Side-chain edits in an antibody Fv directed at a Clostridium RNA polymerase sigma factor

The site on this Clostridium RNA polymerase sigma factor posed a mixed chemical problem. Its helices presented aromatic rings, which favor nonpolar cover, beside carboxylates, which are costly to bury without polar partners. All structures were modelled, and the effects on binding were predicted from those models rather than measured.

Target sequence, possibly a single domain: MQSKFEQLYDTYYDCVYRYIFVSVKNKRNAEDIIATVFTKIFENEDKIIEVETSKNWVFHIAYNTILDFHRKNSKVIYIENFLDIRSENFGYEGIVSS

Starting Fv: VH: QVQLQQSDAELVKPGASVKISCKASGYNFFKSTVHWVKQKPEQGLEWIGYIAIALNKIKYNEKFKGKATLTADKSSSTAYMQLNSLTSEDSAVYFCKMSSYGYWGQGTTLTVSS VL: DIVMTQSQKFMSTSLGNRVSVTCKASQNVRKNLAWFQQKPGQSPKTLIYSATNRFSGVPDRFTGSGSGTDFTLTINNVQSEDLAEYFCQQGNNHPETFGGGTKLEIK

The two are predicted to dock like this:
């Protein structure tokens, strides 16, 4: 039996990595960012009601972690709209609310 | 084929420490979690905590904070649980468990006696 | 902590019969429930995960049902090798917690 964290990790790791990599295009930075994303998920595991409905929350964390990374590096970049990414490969919804 | 091989039974004195190992094979250890469970005949099964291997992050049952320390070695696919300041109340069988597909180790019997 | 209650500590049955082991959670655990079998002198083995899914290699005479707070493990056509203790476990909330167990005796 998988914990909620394990279910989220198994379900979302690969698509979150691809989403992050599109934005940063650097393997080391993408690995650091996704480690941060899943550490935040791990720390908030008890707040998760259902794994099946957590996709927006997971990608919201990823989106904000990417923004934090770029802000600390003093870069202005375009992050693809979640709806565009969702329709093709990633299924992320959080970007529209920012 | 998934296997979890735990270290051999231990007989130790009160106040000592012990480190129980759990070696995984036939499975993606890096992307898994390892849970630890204590079993005493009259007290049933108690969850000690788990380690998320990829993150090297641990959650403990509050009852076992300070008693148990969970670690892992990714290169050897081995999880560890150290138990400190042992008393007779720590005498039990301890299991590791891979929560993916729910495989259990064979158990490690710990006997704490003076 | 979520208390998992298996109200029957012992059950006795005959070969070929159908038996149901129950487990009640003190609060909603959704479908985050597993069933384990432990034979005397052995480690537990997973029978059912996510309340209803059979683990690899588990005979189809073992079925799990329920969601929320009330769960049942049903063993159809009971065999002699089913002599064991059966535990439920919830994984919805930390700490993860186990039922007290139900010992199945076969006459």
């Amino acid at each position: 039996m998988q914990s909620k964290f394990e279910q989220l990790y198994d379900t979302y790791y690969d698509c979150v990595y691809r989403y992050i990599f599109v934005s940063v295009k650097n393997k080391r930075n993408a690995e650091d960012i996704i480690a941060t994303v899943f550490t935040k998920i791990f720390e908030n595991e008890d707040k998760i009601i259902e794994v099946e409905t957590s996709k927006n929350w997971v990608f919201h964390i990823a989106y904000n972690t990417i923004l934090d990374f770029h802000r600390k590096n003093s870069k202005v970049i375009y992050i693809e709209n979640f709806l565009d990414i969702r329709s093709e490969n990633f299924g992320y919804e959080g970007i529209v609310s920012s | 084929q998934v296997q979890l091989q735990q270290s051999d039974a231990e007989l130790v004195k009160p106040g000592a420490s012990v480190k129980i190992s759990c070696k995984a094979s036939g499975y993606n250890f890096f992307k898994s979690t390892v849970h630890w469970v204590k079993q005493k005949p009259e007290q049933g099964l108690e969850w000690i905590g788990y380690i998320a291997i990829a993150l090297n992050k641990i959650k403990y049952n509050e009852k076992f904070k300070g008693k148990a320390t969970l670690t892992a070695d990714k290169s050897s696919s081995t999880a560890y649980m150290q138990l400190n300041s042992l008393t007779s109340e720590d005498s039990a069988v301890y299991f590791c468990k891979m929560s993916s597909y729910g495989y259990w180790g064979q158990g490690t019997t710990l006997t704490v006696s003076s | 902590d979520i208390v998992m209650t298996q109200s029957q500590k012992f059950m006795s049955t005959s070969l070929g019969n159908r038996v149901s082991v129950t487990c009640k959670a003190s609060q909603n655990v959704r479908k985050n429930l597993a069933w384990f079998q432990q034979k005397p002198g052995q480690s537990p083995k997973t029978l059912i995960y996510s309340a209803t899914n059979r683990f690899s290699g588990v005979p189809d005479r073992f079925t799990g049902s329920g969601s929320g707070t009330d769960f049942t493990l049903t063993i159809n056509n009971v065999q002699s090798e089913d002599l064991a203790e059966y535990f439920c476990q919830q994984g919805n909330n930390h700490p993860e917690t186990f039922g007290g167990g139900t010992k199945l005796e076969i006459k």

Numbering ran sequentially along each chain. Binder residues are marked VH or VL, and unmarked residues belong to the target. Each trial was compared with the parent sequence, the best design up to that point.

1. The A to V substitution at VH position 52, in CDR-H2, was predicted to enhance affinity greatly. Alanine had rested against F5 and F42, and valine kept both while also reaching Y9. Its two extra methyl groups probably filled space among the three rings. VH Y50 also gained contact with E6, and the edit entered the parent sequence.

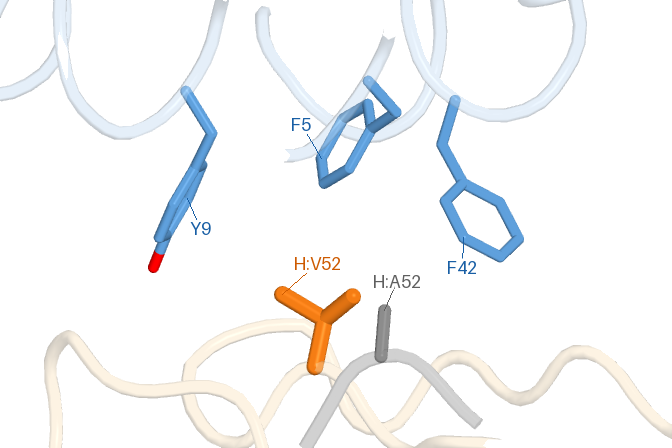
A to V at VH position 52 beside F5, Y9 and F42, with the old side chain gray, the new one orange and target residues blue. Here and below, any dashes link polar atoms that lie close in one sampled model; the text follows the consensus of the predictions, so the two can differ.

2. Y to R at VH position 50, K to H at VH 59, S to Y at VH 99 and N to Q at VL 32 were together expected to weaken binding greatly. In the parent, VH Y50 and VH K59 had covered F42, the lysine had paired with E45, and VL N32 had hydrogen-bonded to Q7. The variant could not be placed reliably on the target, so the cause remained unknown. The edits were discarded.

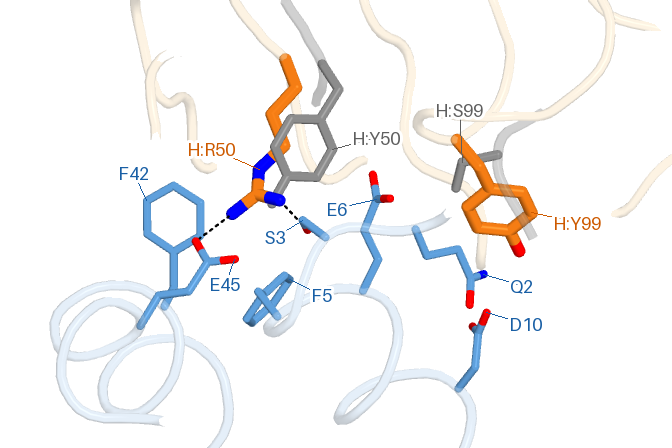
Y to R at VH position 50 and S to Y at VH 99, shown with E6, D10, F42 and E45.

3. The predicted effect of V to I at VH position 34 with G to S at VL 91 was detrimental. Neither residue at VH 34 made steady target contact. Serine hydrogen-bonded to the Q2 backbone, which glycine had only grazed, and backbone bonds to F42 and K4 appeared elsewhere. However, VH V52 lost Y9, which may have outweighed these gains. The parent sequence was retained.

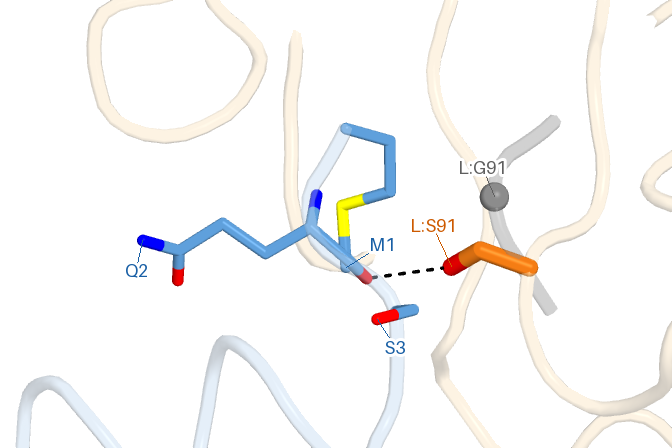
G to S at VL position 91 beside M1, Q2 and S3.

4. Substituting Y to T at VH position 50, K to L at VH 59, N to S at VL 32 and E to L at VL 96 reduced predicted affinity. The VL leucine lay against M1 and removed a negative charge near E6. The other replacements largely gave up contacts with E6, F42, E45 and Q7, while VH T33 lost its hydrogen bond to E6 and VH V52 left F42. These losses probably dominated, and the set was dropped.

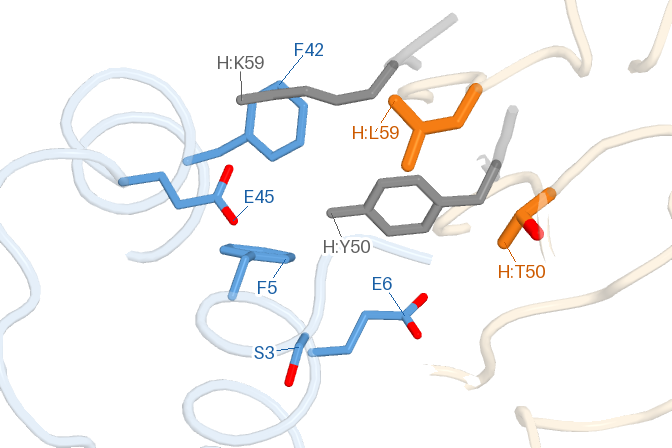
Y to T at VH position 50 and K to L at VH 59, shown with E6, F42 and E45.

5. S to N at VH position 100, with R to L at VL 30, N to G at VL 32 and L to I at VL 33, was expected to leave binding about as it was. Asparagine only brushed Q2, E6 and D10, and isoleucine stayed marginal to M1. The salt bridge from VL R30 to E50 and the hydrogen bond from VL N32 to Q7 both disappeared, suggesting that neither was essential. No edit was kept.

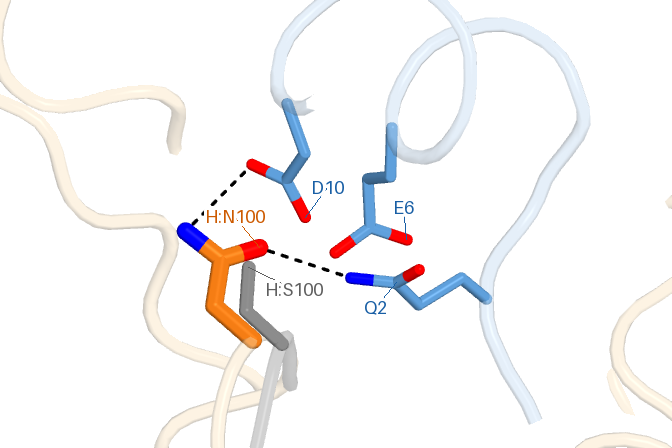
S to N at VH position 100 near Q2, E6 and D10.

6. The modelled effect of I to V at VH position 58 was neutral. Both residues made only glancing contact with F42, so the deleted methyl group apparently contributed little. The parent sequence was unchanged.

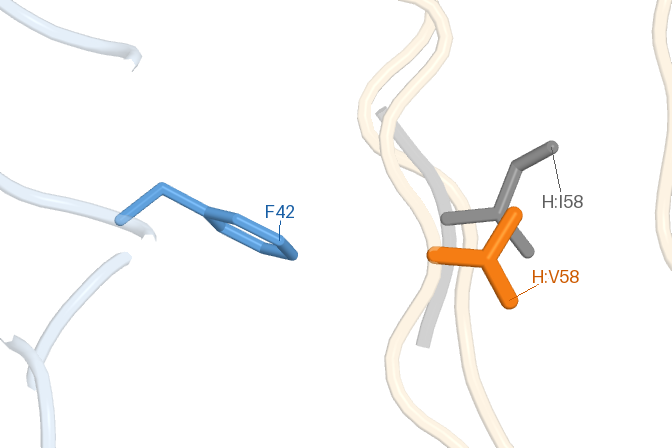
I to V at VH position 58 near F42.

7. The substitutions F to W at VH position 30 and V to M at VH 52 greatly reduced predicted affinity. The phenylalanine had skirted Y9 and Y13, and the valine had sat among F5, Y9 and F42. Larger side chains may have crowded these rings, but no dependable complex was obtained and neither edit could be singled out. Both were rejected.

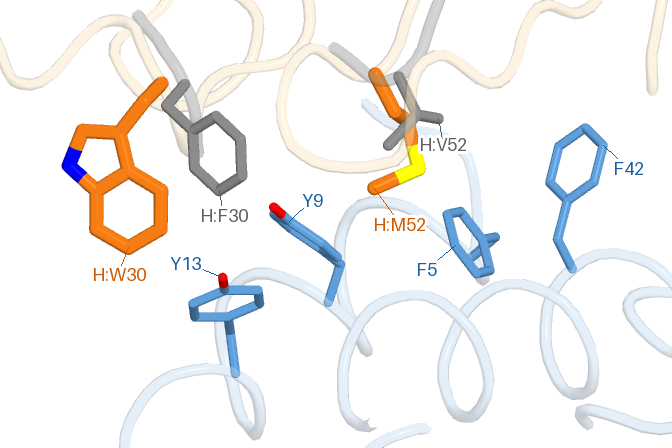
V to M at VH position 52 and F to W at VH 30, shown with F5, Y9, Y13 and F42.

8. F to G at VH position 30, Y to W at VH 50, L to W at VH 55 and N to F at VL 92 were expected to weaken binding sharply. Both tryptophans reached F5, the one at VH 55 also met Y9 and Y13, and the new phenylalanine lay against I49. Glycine made no steady contact, VH K31 lost Y13 and D14, and VH V52 lost Y9. The added bulk may have displaced established contacts, and the edits were not adopted.

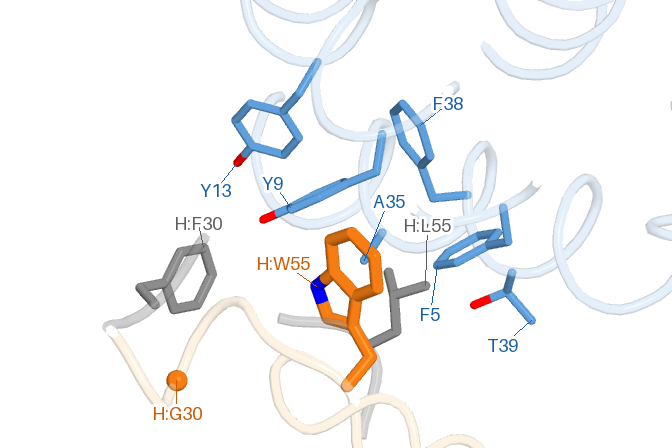
L to W at VH position 55 and F to G at VH 30, shown with F5, Y9, Y13, A35 and F38.

9. The predicted effect of K to R at VH position 31 with H to Y at VL 94 was favorable. Arginine, in CDR-H1, preserved the lysine's contact with Y13 and salt bridge to D14, though not its backbone hydrogen bond to Y9. In CDR-L3, histidine had simply rested on S3, whereas tyrosine lay against both S3 and E45 and hydrogen-bonded to each. Its longer reach and hydroxyl offered a plausible explanation, although the edits were not separated. Both joined the parent sequence.

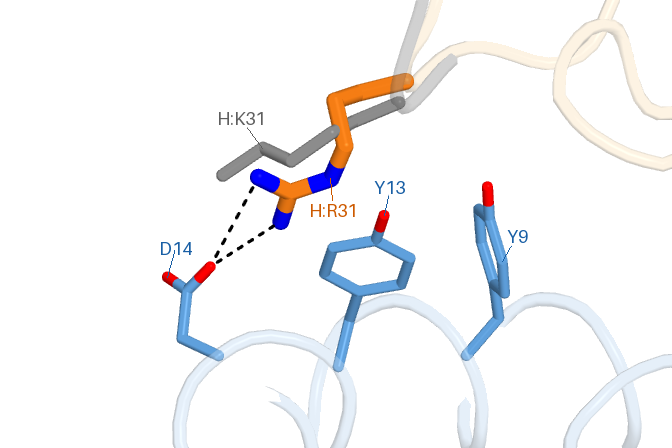
K to R at VH position 31 beside Y9, Y13 and D14.

10. Substituting I to P at VH position 53, I to A at VH 58, R to G at VL 30 and E to H at VL 96 enhanced predicted affinity. VH 53 remained without steady target contact, and VH 58 remained marginal to F42. Histidine replaced a carboxylate close to E6, possibly relieving repulsion, and VH F30 gained a backbone hydrogen bond to Y9. Salt bridges from VL R30 to E50 and from VH K57 to E43 were lost. No edit could be credited alone, and all were carried forward.

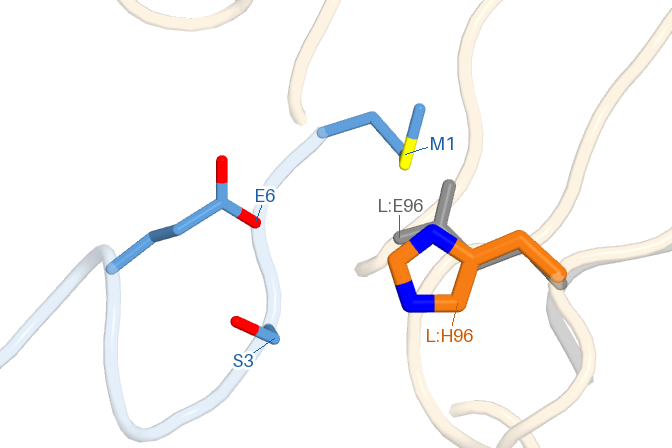
E to H at VL position 96 near M1, S3 and E6.

11. L to H at VH position 55 was expected to weaken binding greatly. Histidine kept the leucine's contacts with A35 and F38 and added T39, while VH R31 gained bonds to D10. The contacts therefore did not explain the result, although a polar ring may have been costly to bury on this nonpolar patch. Leucine was retained.

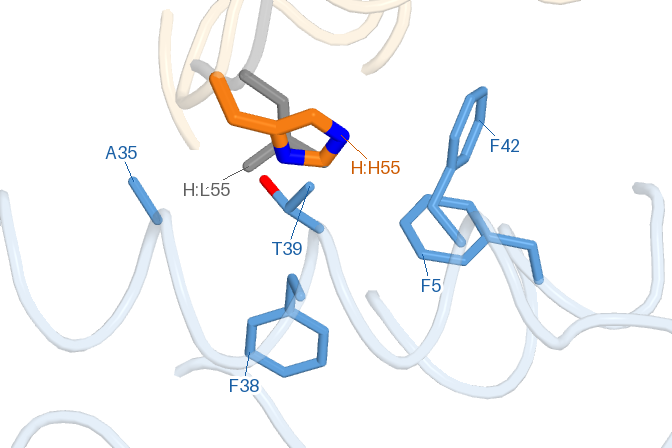
L to H at VH position 55 beside A35, F38 and T39.

12. The computed effect of Y to K at VH position 50 was strongly detrimental. Lysine kept the contacts with S3 and F42 and formed a salt bridge to E45, but no longer lay against E6. VH V52 lost Y9, and hydrogen bonds from VL N32 to Q2 and VL Y94 to S3 vanished. A flexible cation apparently could not support neighboring contacts as the ring had. The edit was discarded.

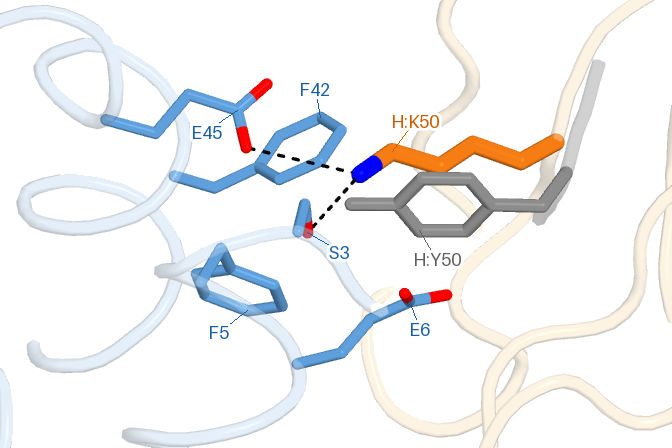
Y to K at VH position 50, shown with S3, E6, F42 and E45.

13. The substitutions L to T at VH position 55 and Y to L at VL 94 were predicted to reduce affinity greatly. Threonine still touched A35 and F38, but offered a smaller, more polar surface. The VL leucine, lacking a hydroxyl, lost the tyrosine's hold on S3 and E45, and VH Y50 lost its hydrogen bond to S3. Either edit could have been responsible, and neither was kept.

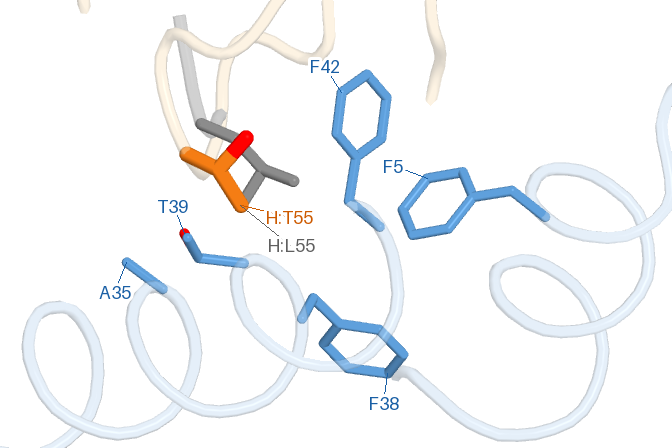
L to T at VH position 55 beside A35 and F38.

14. K to W at VH position 59 was expected to weaken binding. Tryptophan still covered F42 but gave up the lysine's hydrogen bond to the F42 backbone and its salt bridge to E45. VH K57 regained E43, apparently without compensating. The position seemed to need a charged tip as well as a nonpolar stem, and lysine stayed.

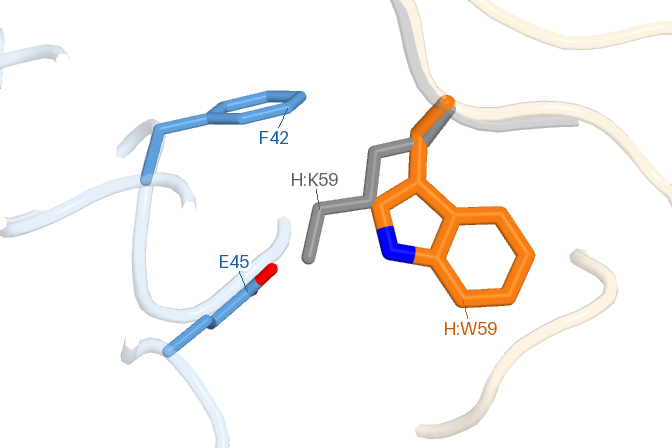
K to W at VH position 59 beside F42 and E45.

15. The modelled effect of Y to V at VH position 50 was detrimental. Valine lost S3 and E6 and scarcely reached F42. As with lysine, VL N32 lost its bond to Q2 and VL Y94 its bond to S3, again suggesting that the VH tyrosine supported the neighboring VL contacts. The edit was not adopted.

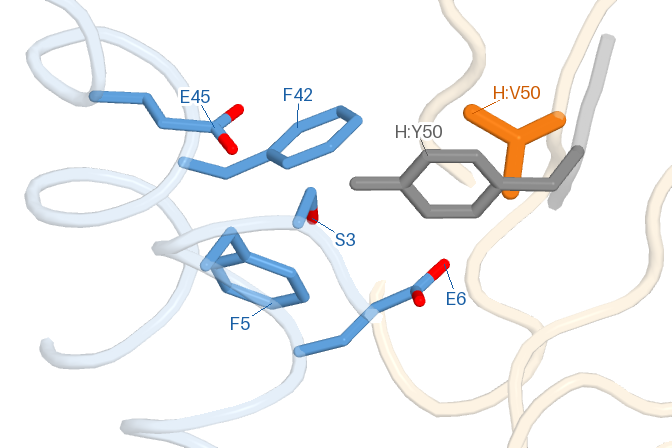
Y to V at VH position 50, shown with S3, E6 and F42.

16. The substitutions A to M at VH position 54 and L to V at VL 33 were neutral with respect to predicted affinity. Alanine had only grazed Y9 and A35, whereas methionine lay against Y9, Y13 and F38, and VH L55 gained F42. Valine lost a faint contact with M1. The contacts did not explain why the added packing brought no net gain, and the parent sequence stood.

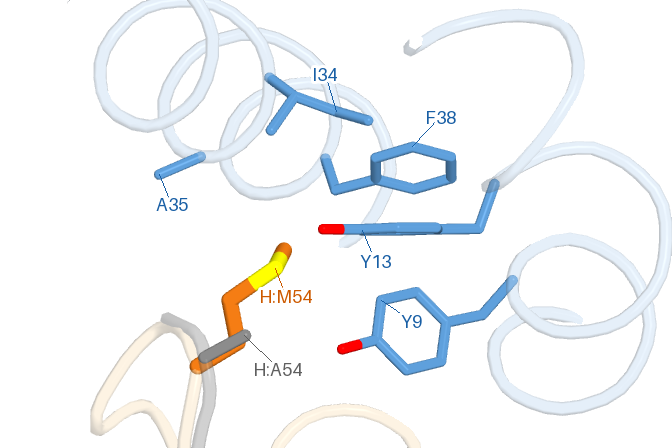
A to M at VH position 54 beside Y9, Y13 and F38.

The best design overall came from trial 10 and included the edits of trials 1 and 9. Its interface was modelled with confidence, and it was predicted to bind far better than the starting Fv.

Final Fv: VH: QVQLQQSDAELVKPGASVKISCKASGYNFFRSTVHWVKQKPEQGLEWIGYIVPALNKAKYNEKFKGKATLTADKSSSTAYMQLNSLTSEDSAVYFCKMSSYGYWGQGTTLTVSS VL: DIVMTQSQKFMSTSLGNRVSVTCKASQNVGKNLAWFQQKPGQSPKTLIYSATNRFSGVPDRFTGSGSGTDFTLTINNVQSEDLAEYFCQQGNNYPHTFGGGTKLEIK

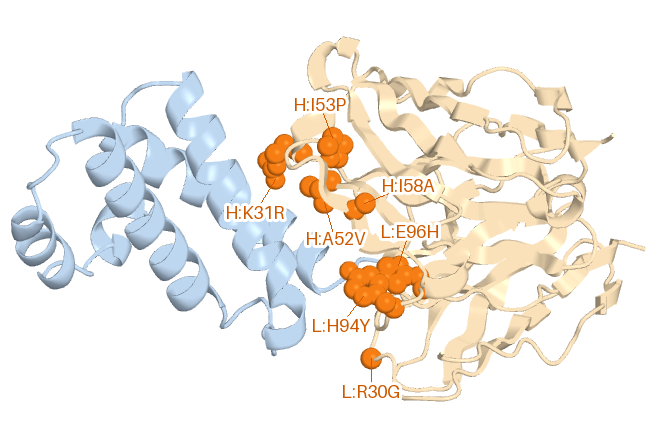
The final complex, with the target pale blue, the binder pale orange and side chains that differ from the start as orange spheres.

The predictions favored a closely fitted nonpolar center in CDR-H2: a compact valine at VH 52 among F5, Y9 and F42, leucine at VH 55 against A35 and F38, and tyrosine at VH 50 spanning S3, E6 and F42. Around it they favored polar partners for the target's acids, notably lysine at VH 59 for E45. The best design also paired VH R31 with D14, VL Y94 with S3 and E45, and VH T33 and VH H35 with E6, and it carried no carboxylate at VL 96. VH 58 and the VL salt bridge to E50 appeared to matter little. The predictions argued against replacing the VH 50 tyrosine, placing polar residues at VH 55, or adding bulk and new bonds at the expense of existing contacts with the aromatic cluster.